# Fitting a nanobody to ATP synthase subunit delta

Let's begin with the surface our nanobody covered in the models. It belonged to bacterial ATP synthase subunit delta, and it combined helices, where small and nonpolar side chains lay among charged ones, with loops and a stretch of strand. Every structure and binding change here came from a computer's assessment of predicted interfaces, and none was measured.

Our target was: MTNRTAAARYARALFDVSVHDRDLRQVEADLAGFADLIDGHATLRRVLLNPAIPTERKRAVVDALVGRLGDVIPPVAKLLRLLAERDRLGLLSQVLRAYRARLLDHLGIVEAQVTTAQPLTPERAAAIEHSLAQVSGRTVTMVTDIDPEILGGVVARLGTTVYDGSVAGHLERMRHTLLER

Our starting nanobody was: QVQLVETGGGLVQPGGSLRLSCTASGFEGMMQYINWVRQAPGKGLEWLSLIRPKWGFTSYADSVKGRFTISRDNAKNTLYLQMNSLQPDDTAVYFCARGNSIIPHRNHWFMTHWGQGTQVTVSS

Predicted structure:
């Protein structure tokens, strides 16, 4: 079984134990928080990820951290202990990524890669985001990049679909907004 | 309804200091996702700092590490950005923004709620 497949299974199990959108978001927040904690502390990272350290000690460290924080949501606390017991804390970033993908899909949110010829203000970015949401029928969140050499001023990619500032009234409105005419 | 309001911007000489404030309202258990982001003239958005008070964690972009300090007053529901040793290339509009916790930190452009921004100008 590959690390990616194992991470996907952990993420699915974690997602399935949550019953409300609020719980799902809090699970993501606590999982990301623990990942940040490890990444921000080199000594902790070395201890938790070193195969030579007994898993019982890794679990004890996780238990201490969860206890110190006091309010880690129970599904995350259980997963962290399980990963420690199985010497799989190295998968944590992959579990987080897989969990986020499931959460975005559940919320109907798609990530758009948007390349523009000029830097976007937050106002123009919101206008593009709104136009992409109208065209796709989904809630959109954007990653932006600047390439002054693109023609037409904007290229948007939602998954495998590419919008090059054309097609239908929504894209026509978006293209007018982005081209500054 | 989530609202973010930045204050504390202004004109400062190189080497000077400013403290920005971000007051948030309408949040339920989501203050831990507030970030500082800036946009210099002619440049894209640059993520600066994040605080996760529940986890005792702060994080900074390399460009400001050691000069900027993020902090929070939970009683006032306010975030602060203390900016020291300011240089002309710190000139920008500074925003506080609620990060979408389901989007990777590095992709800070995808903040779901933004303040109107406060101008910081470092003249040389």
């Amino acid at each position: 079984m590959t690390n990616r497949t194992a991470a996907a299974r952990y993420a699915r199990a974690l997602f399935d134990v949550s019953v409300h959108d609020r719980d799902l978001r809090q699970v993501e927040a606590d999982l990301a928080g623990f990942a940040d904690l490890i990444d921000g502390h080199a000594t902790l990272r070395r201890v938790l990820l070193n195969p030579a350290i007994p898993t019982e000690r890794k679990r004890a460290v996780v238990d201490a951290l969860v206890g110190r924080l006091g309010d880690v949501i129970p599904p995350v606390a259980k997963l962290l202990r399980l990963l420690a017991e199985r010497d799989r804390l190295g998968l944590l970033s992959q579990v987080l990524r897989a969990y986020r993908a499931r959460l975005l899909d559940h919320l109907g949110i798609v990530e758009a890669q948007v390349t523009t010829a000029q830097p976007l203000t937050p106002e123009r970015a919101a206008a593009i985001e709104h136009s992409l949401a109208q065209v796709s029928g989904r809630t959109v969140t954007m990653v932006t990049d600047i390439d002054p050499e693109i023609l037409g001023g904007v290229v948007a990619r939602l998954g495998t679909t590419v919008y090059d500032g054309s097609v239908a009234g929504h894209l026509e409105r978006m293209r007018h907004t982005l081209l500054e005419r | 309804q989530v609202q973010l309001v930045e204050t504390g911007g202004g004109l400062v000489q190189p080497g000077g200091s400013l403290r920005l404030s971000c007051t948030a309202s309408g949040f339920e258990g989501m203050m831990q996702y507030i970030n500082w982001v800036r946009q210099a003239p002619g440049k894209g958005l640059e993520w600066l700092s994040l605080i996760r008070p529940k986890w005792g964690f702060t994080s900074y972009a390399d460009s400001v590490k050691g000069r900027f300090t993020i902090s929070r007053d939970n009683a006032k529901n306010t975030l602060y950005l203390q900016m020291n040793s300011l240089q002309p290339d710190d000139t920008a509009v500074y925003f506080c923004a609620r990060g979408n916790s389901i989007i990777p930190h590095r992709n800070h452009w995808f903040m779901t709620h933004w303040g109107q921004g406060t101008q910081v100008t470092v003249s040389s």

I number each chain sequentially, without an antibody numbering scheme. Each trial mutated the running best, mostly in its binding loops, the CDRs, and was ranked against it.

## Trial 1: F57->D/H105->Y

Binder F57 sat in CDR2 and H105 in CDR3. The start had no reliable pose, so I can't tell you what they touched. Against the running best, F57->D/H105->Y was predicted to make a poorer binder. The variant couldn't be placed reliably either, so contacts offered no explanation.

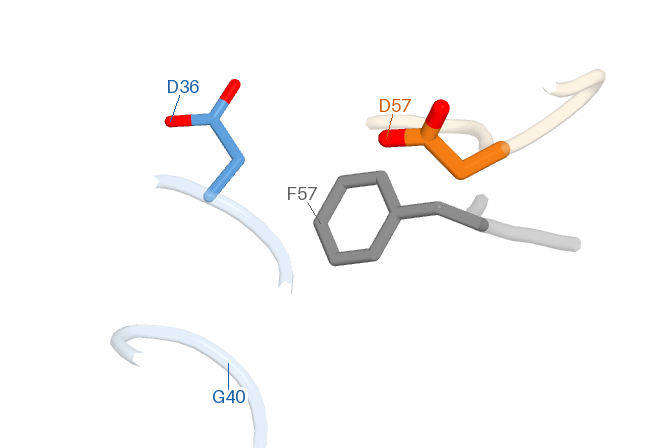
Here is F57->D, with the old side chain in gray, the new one in orange, and target D36 and G40 in blue. Here and below, any dashes link polar atoms that lie close in one sampled model; the description keeps to bonds found in a majority of the models.

## Trial 2: W55->V/F110->I

Consider W55->V/F110->I, which traded aromatic rings in CDR2 and CDR3 for smaller, branched side chains. Modelled binding worsened, again without a dependable pose. Perhaps nonpolar character alone wasn't enough at one of these positions.

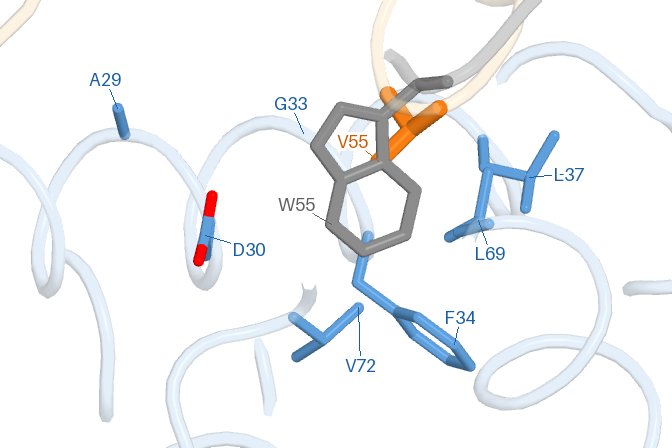
W55->V appears with target D30, G33, L69 and V72.

## Trial 3: W55->Q/F57->Y

Within CDR2, binder W55 became a polar amide and F57 gained a hydroxyl. Predicted affinity for this variant went down. Its placement was uncertain, and so was the cause.

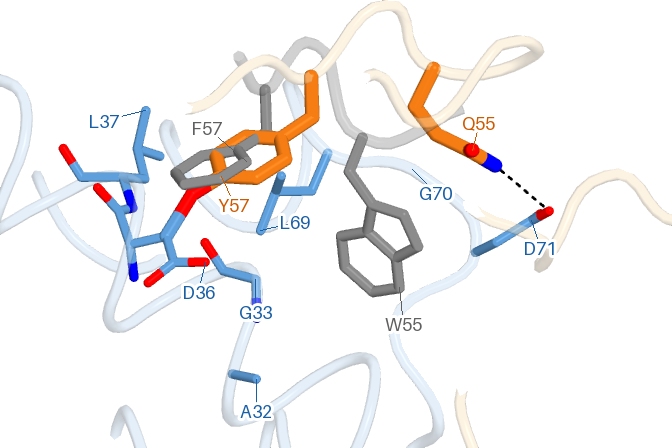
W55->Q/F57->Y is shown near target G33, D36 and L69, with the old binder laid onto the new pose.

## Trial 4: R52->H/W109->L

These mutations shortened positively charged R52 in CDR2 and removed the rings of W109 in CDR3. Compared with the running best, the pair was expected to weaken binding. No trustworthy contacts emerged to say why.

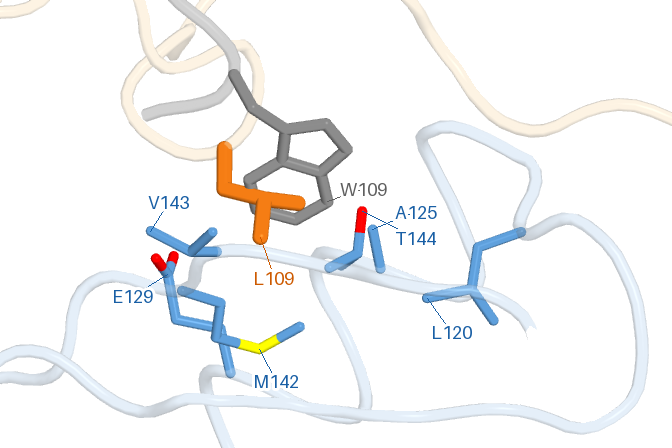
You see W109->L with target L120, E129 and M142.

## Trial 5: W55->D/I102->L

Now take W55->D/I102->L, which put an acid into CDR2 and reshaped a nonpolar side chain in CDR3. Computed binding suffered, and the pose stayed unresolved. The acid was the bigger chemical change, but either mutation could have been responsible.

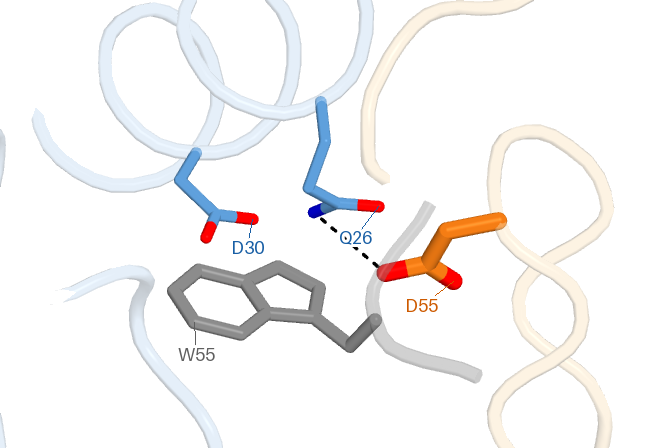
W55->D is drawn with target Q26 and D30, the old binder overlaid on the new pose.

## Trial 6: F57->E/F110->Y

Two binder phenylalanines changed, F57 to an acid and F110 to tyrosine. Predicted affinity fell. Both positions had become more polar, though I had no firm pose to connect that with the loss.

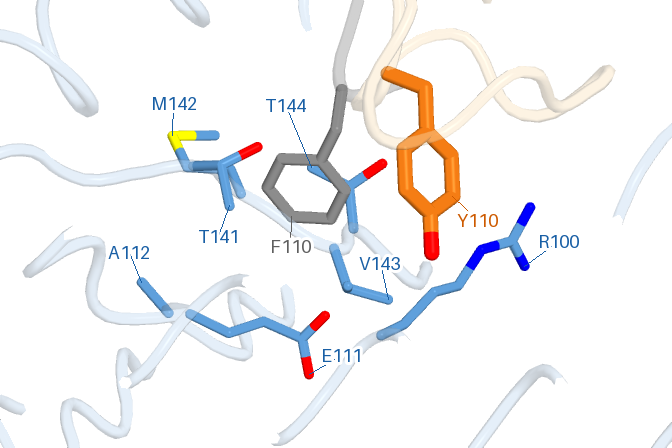
This is F110->Y with target T141, M142 and V143.

## Trial 7: R52->K/W55->N

Here CDR2 kept a positive charge at position 52 and exchanged W55 for a small amide. Against the running best, the model predicted a weaker binder. It offered no settled interface to interpret.

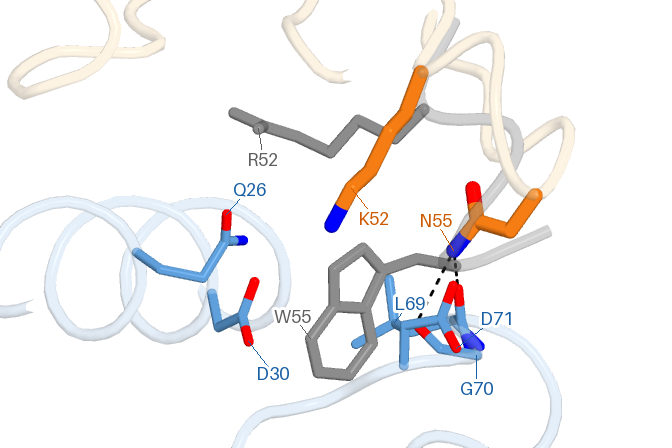
R52->K/W55->N appears near target D30, L69 and D71, with the old binder superimposed on the new pose.

## Trial 8: R52->Q/N107->V

Consider R52->Q/N107->V, which removed a charge from CDR2 and an amide from CDR3. Binding was predicted to worsen. With the docking still doubtful, the reason stayed open.

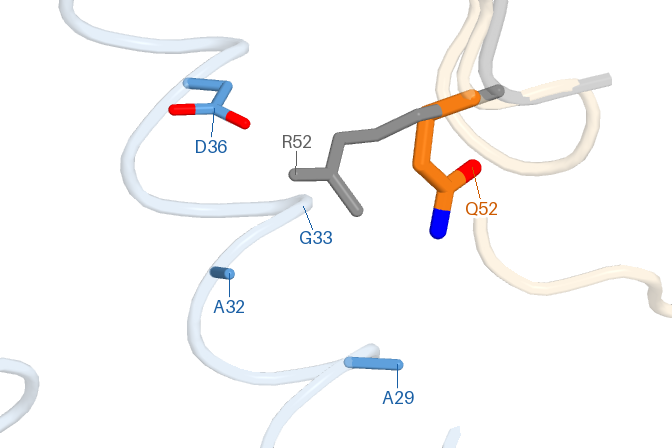
R52->Q is shown with target A32, G33 and D36.

## Trial 9: Y33->F/W55->R

Binder Y33, in CDR1, lost its hydroxyl, while W55 became positively charged. Predicted affinity dropped, with no credible pose to account for it. The start remained the running best.

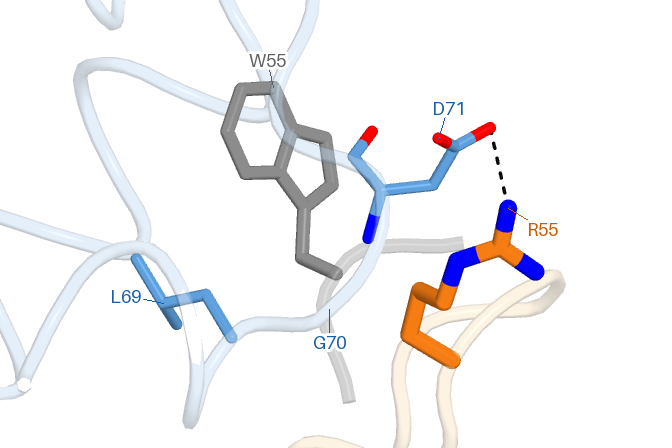
Here is W55->R beside target L69, G70 and D71, with the old binder laid onto the new pose.

## Trial 10: T58->G/H108->D

Binder T58, in CDR2, lost its side chain, while H108, in CDR3, became negatively charged. Against the running best, this pair was predicted to make a far better binder, and both mutations were carried forward.

Now we had a pose we could read. Binder G58 made no consistent target contact, while D108 rested against target V143 and lay near target E111, a like charge. Those contacts hardly explain so large a gain. Glycine may have let CDR2 adopt a more suitable shape, but neither mutation was tested alone.

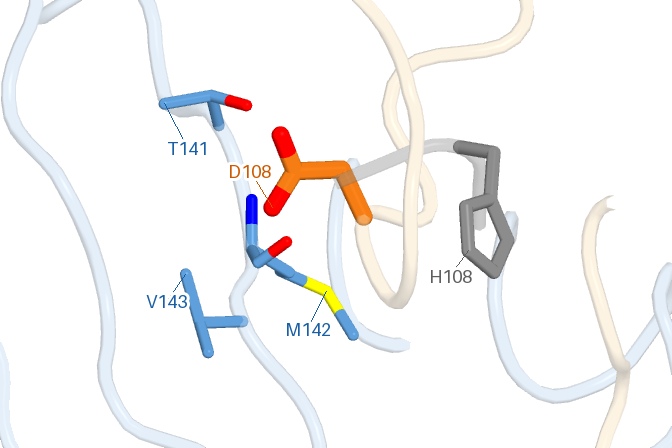
H108->D is drawn with target T141, M142 and V143, the old binder overlaid on the new pose.

## Trial 11: W55->D/F110->Y

In the running best, binder W55 nestled against target D30, G33, L69 and V72, and binder F110 touched target E129. Consider W55->D/F110->Y, which made modelled binding much worse.

The variant had no dependable pose. An aspartate would plausibly lose the nonpolar packing and repel target D30, although the tyrosine may have contributed.

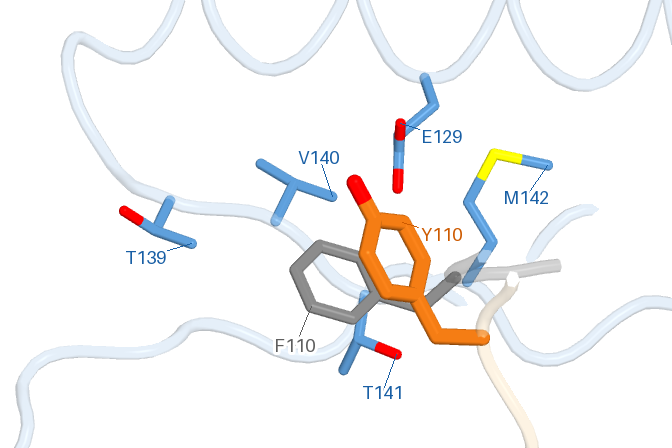
F110->Y appears with target E129 and M142, the variant laid onto the earlier design's pose.

## Trial 12: W55->L/P104->L

Leucine replaced both binder W55, on that same patch, and P104, a CDR3 residue with no lasting target contact. Predicted affinity went down sharply.

Again the binder couldn't be placed with confidence. Leucine may have been too small to stand in for tryptophan's flat rings, or losing proline may have loosened CDR3.

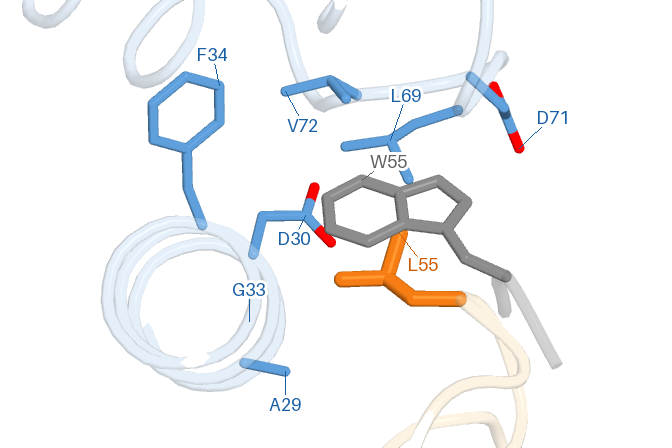
You see W55->L with target D30, G33, L69 and V72.

## Trial 13: R52->F/P104->K

Binder R52 lay against target A32 and G33 and formed a salt bridge with target D36, but it also approached the target's positive R100. Binder P104 had no regular partner. Against the running best, R52->F/P104->K was predicted to give a better binder, and it took over the lead.

Binder F52 covered target A32, G33 and D36, while binder K104 now bridged to that aspartate. My inference is that the pair preserved a salt bridge, relieved a repulsion and laid a ring over small helical residues.

The pose also shifted. Binder Y33 gained hydrogen bonds to target E28 and the backbone of target R25. Meanwhile, binder K54 lost its salt bridge to target D30, and binder I102 and I103 lost their packing with target R25 and L104, respectively.

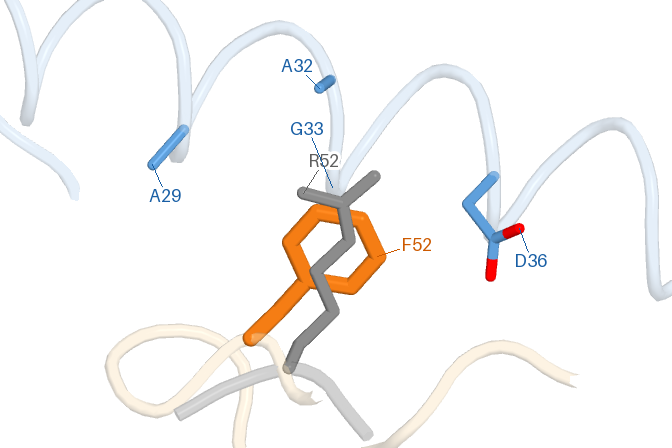
This is R52->F with target A29, A32, G33 and D36.

## Trial 14: W55->N/N107->L

Binder W55 now also reached target F34, V66 and L80 and hydrogen-bonded to the backbone of target D30. Binder N107 shared a backbone hydrogen bond with target T144. Take W55->N/N107->L, which greatly worsened computed binding.

No reliable pose remained. Asparagine probably couldn't cover the tryptophan's patch. Leucine can still make a backbone bond, but it might have disturbed the loop.

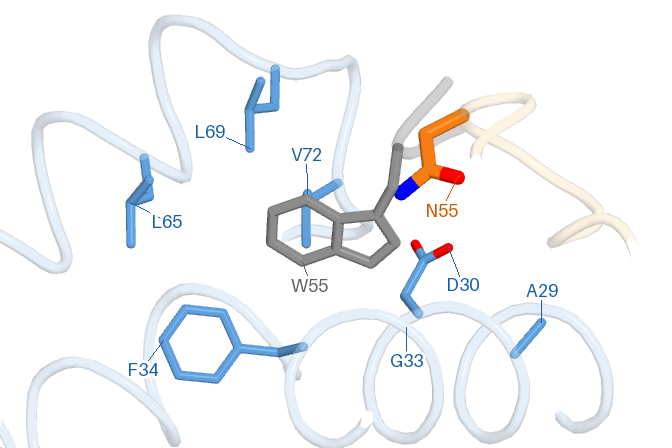
W55->N is shown with target D30, F34, L69 and V72, the variant superimposed on the earlier design's pose.

## Trial 15: S101->T/K104->P

In CDR3, S101 touched target R100, and K104 held the salt bridge to target D36. Predicted affinity for the S101->T/K104->P variant went up, and both mutations were kept.

Binder T101 contacted both target R100 and L104, while the restored P104 only grazed target D36. Binder K54 regained its bridge to target D30, and binder F110 paired backbones with target M142. Binder W55 moved its hydrogen bond from the backbone of target D30 to that of G70 and lost touch with target F34. Threonine's extra methyl, proline's stiffness or both may have outweighed the lost lysine bridge.

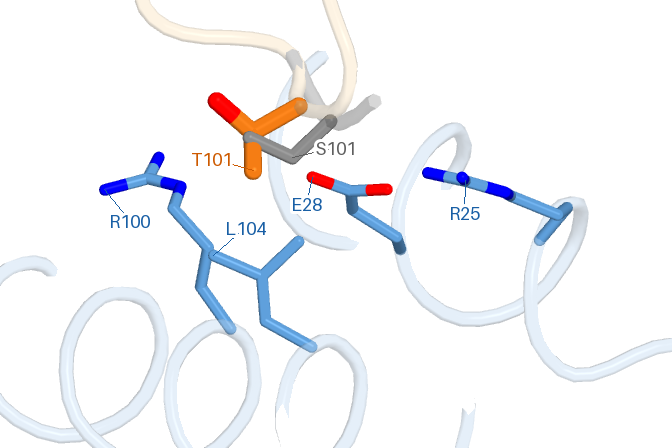
S101->T appears with target R25, E28, R100 and L104.

## The combined mutations: R52->F/T58->G/S101->T/H108->D

That last variant was the overall best, with a confidently modelled interface and far better predicted binding than the start.

Its sequence was: QVQLVETGGGLVQPGGSLRLSCTASGFEGMMQYINWVRQAPGKGLEWLSLIFPKWGFGSYADSVKGRFTISRDNAKNTLYLQMNSLQPDDTAVYFCARGNTIIPHRNDWFMTHWGQGTQVTVSS

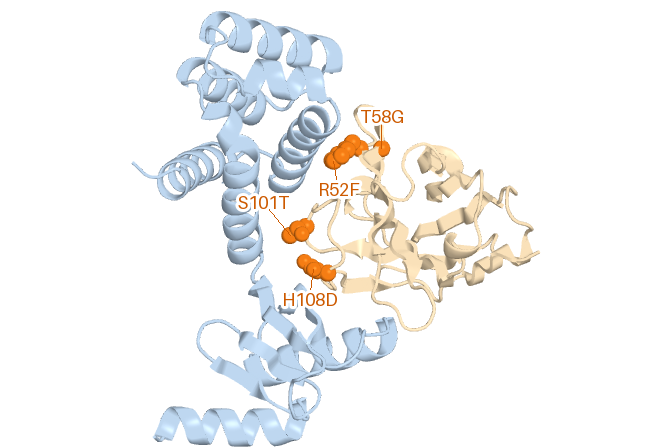
The whole final complex shows the target in pale blue, the binder in pale orange, and side chains that differ from the start as orange spheres.

So what did this target want from a binder? On its helices and the neighboring loop, the predictions favored aromatic side chains: binder F52 and F57 over target G33, and binder W55 reaching target L69 and V72. Polar partners surrounded them, with binder Y33 meeting target R25 and E28, binder K54 meeting target D30, and binder S59 meeting target D36.

In CDR3, they favored branched side chains at T101, I102 and I103 around target R100, a proline after them, and a backbone hydrogen bond from F110 to the target strand at M142. Binder G58 and D108 were favored as a pair, for reasons the contacts left unclear.

Above all, the predictions argued against replacing binder W55. Every variant that did so ranked lower, whether the substitute was nonpolar, polar or charged, as did those with an acid at binder position 57 or a replacement for F110. Each carried a second mutation, so the blame isn't certain, but the safest reading is to keep those rings.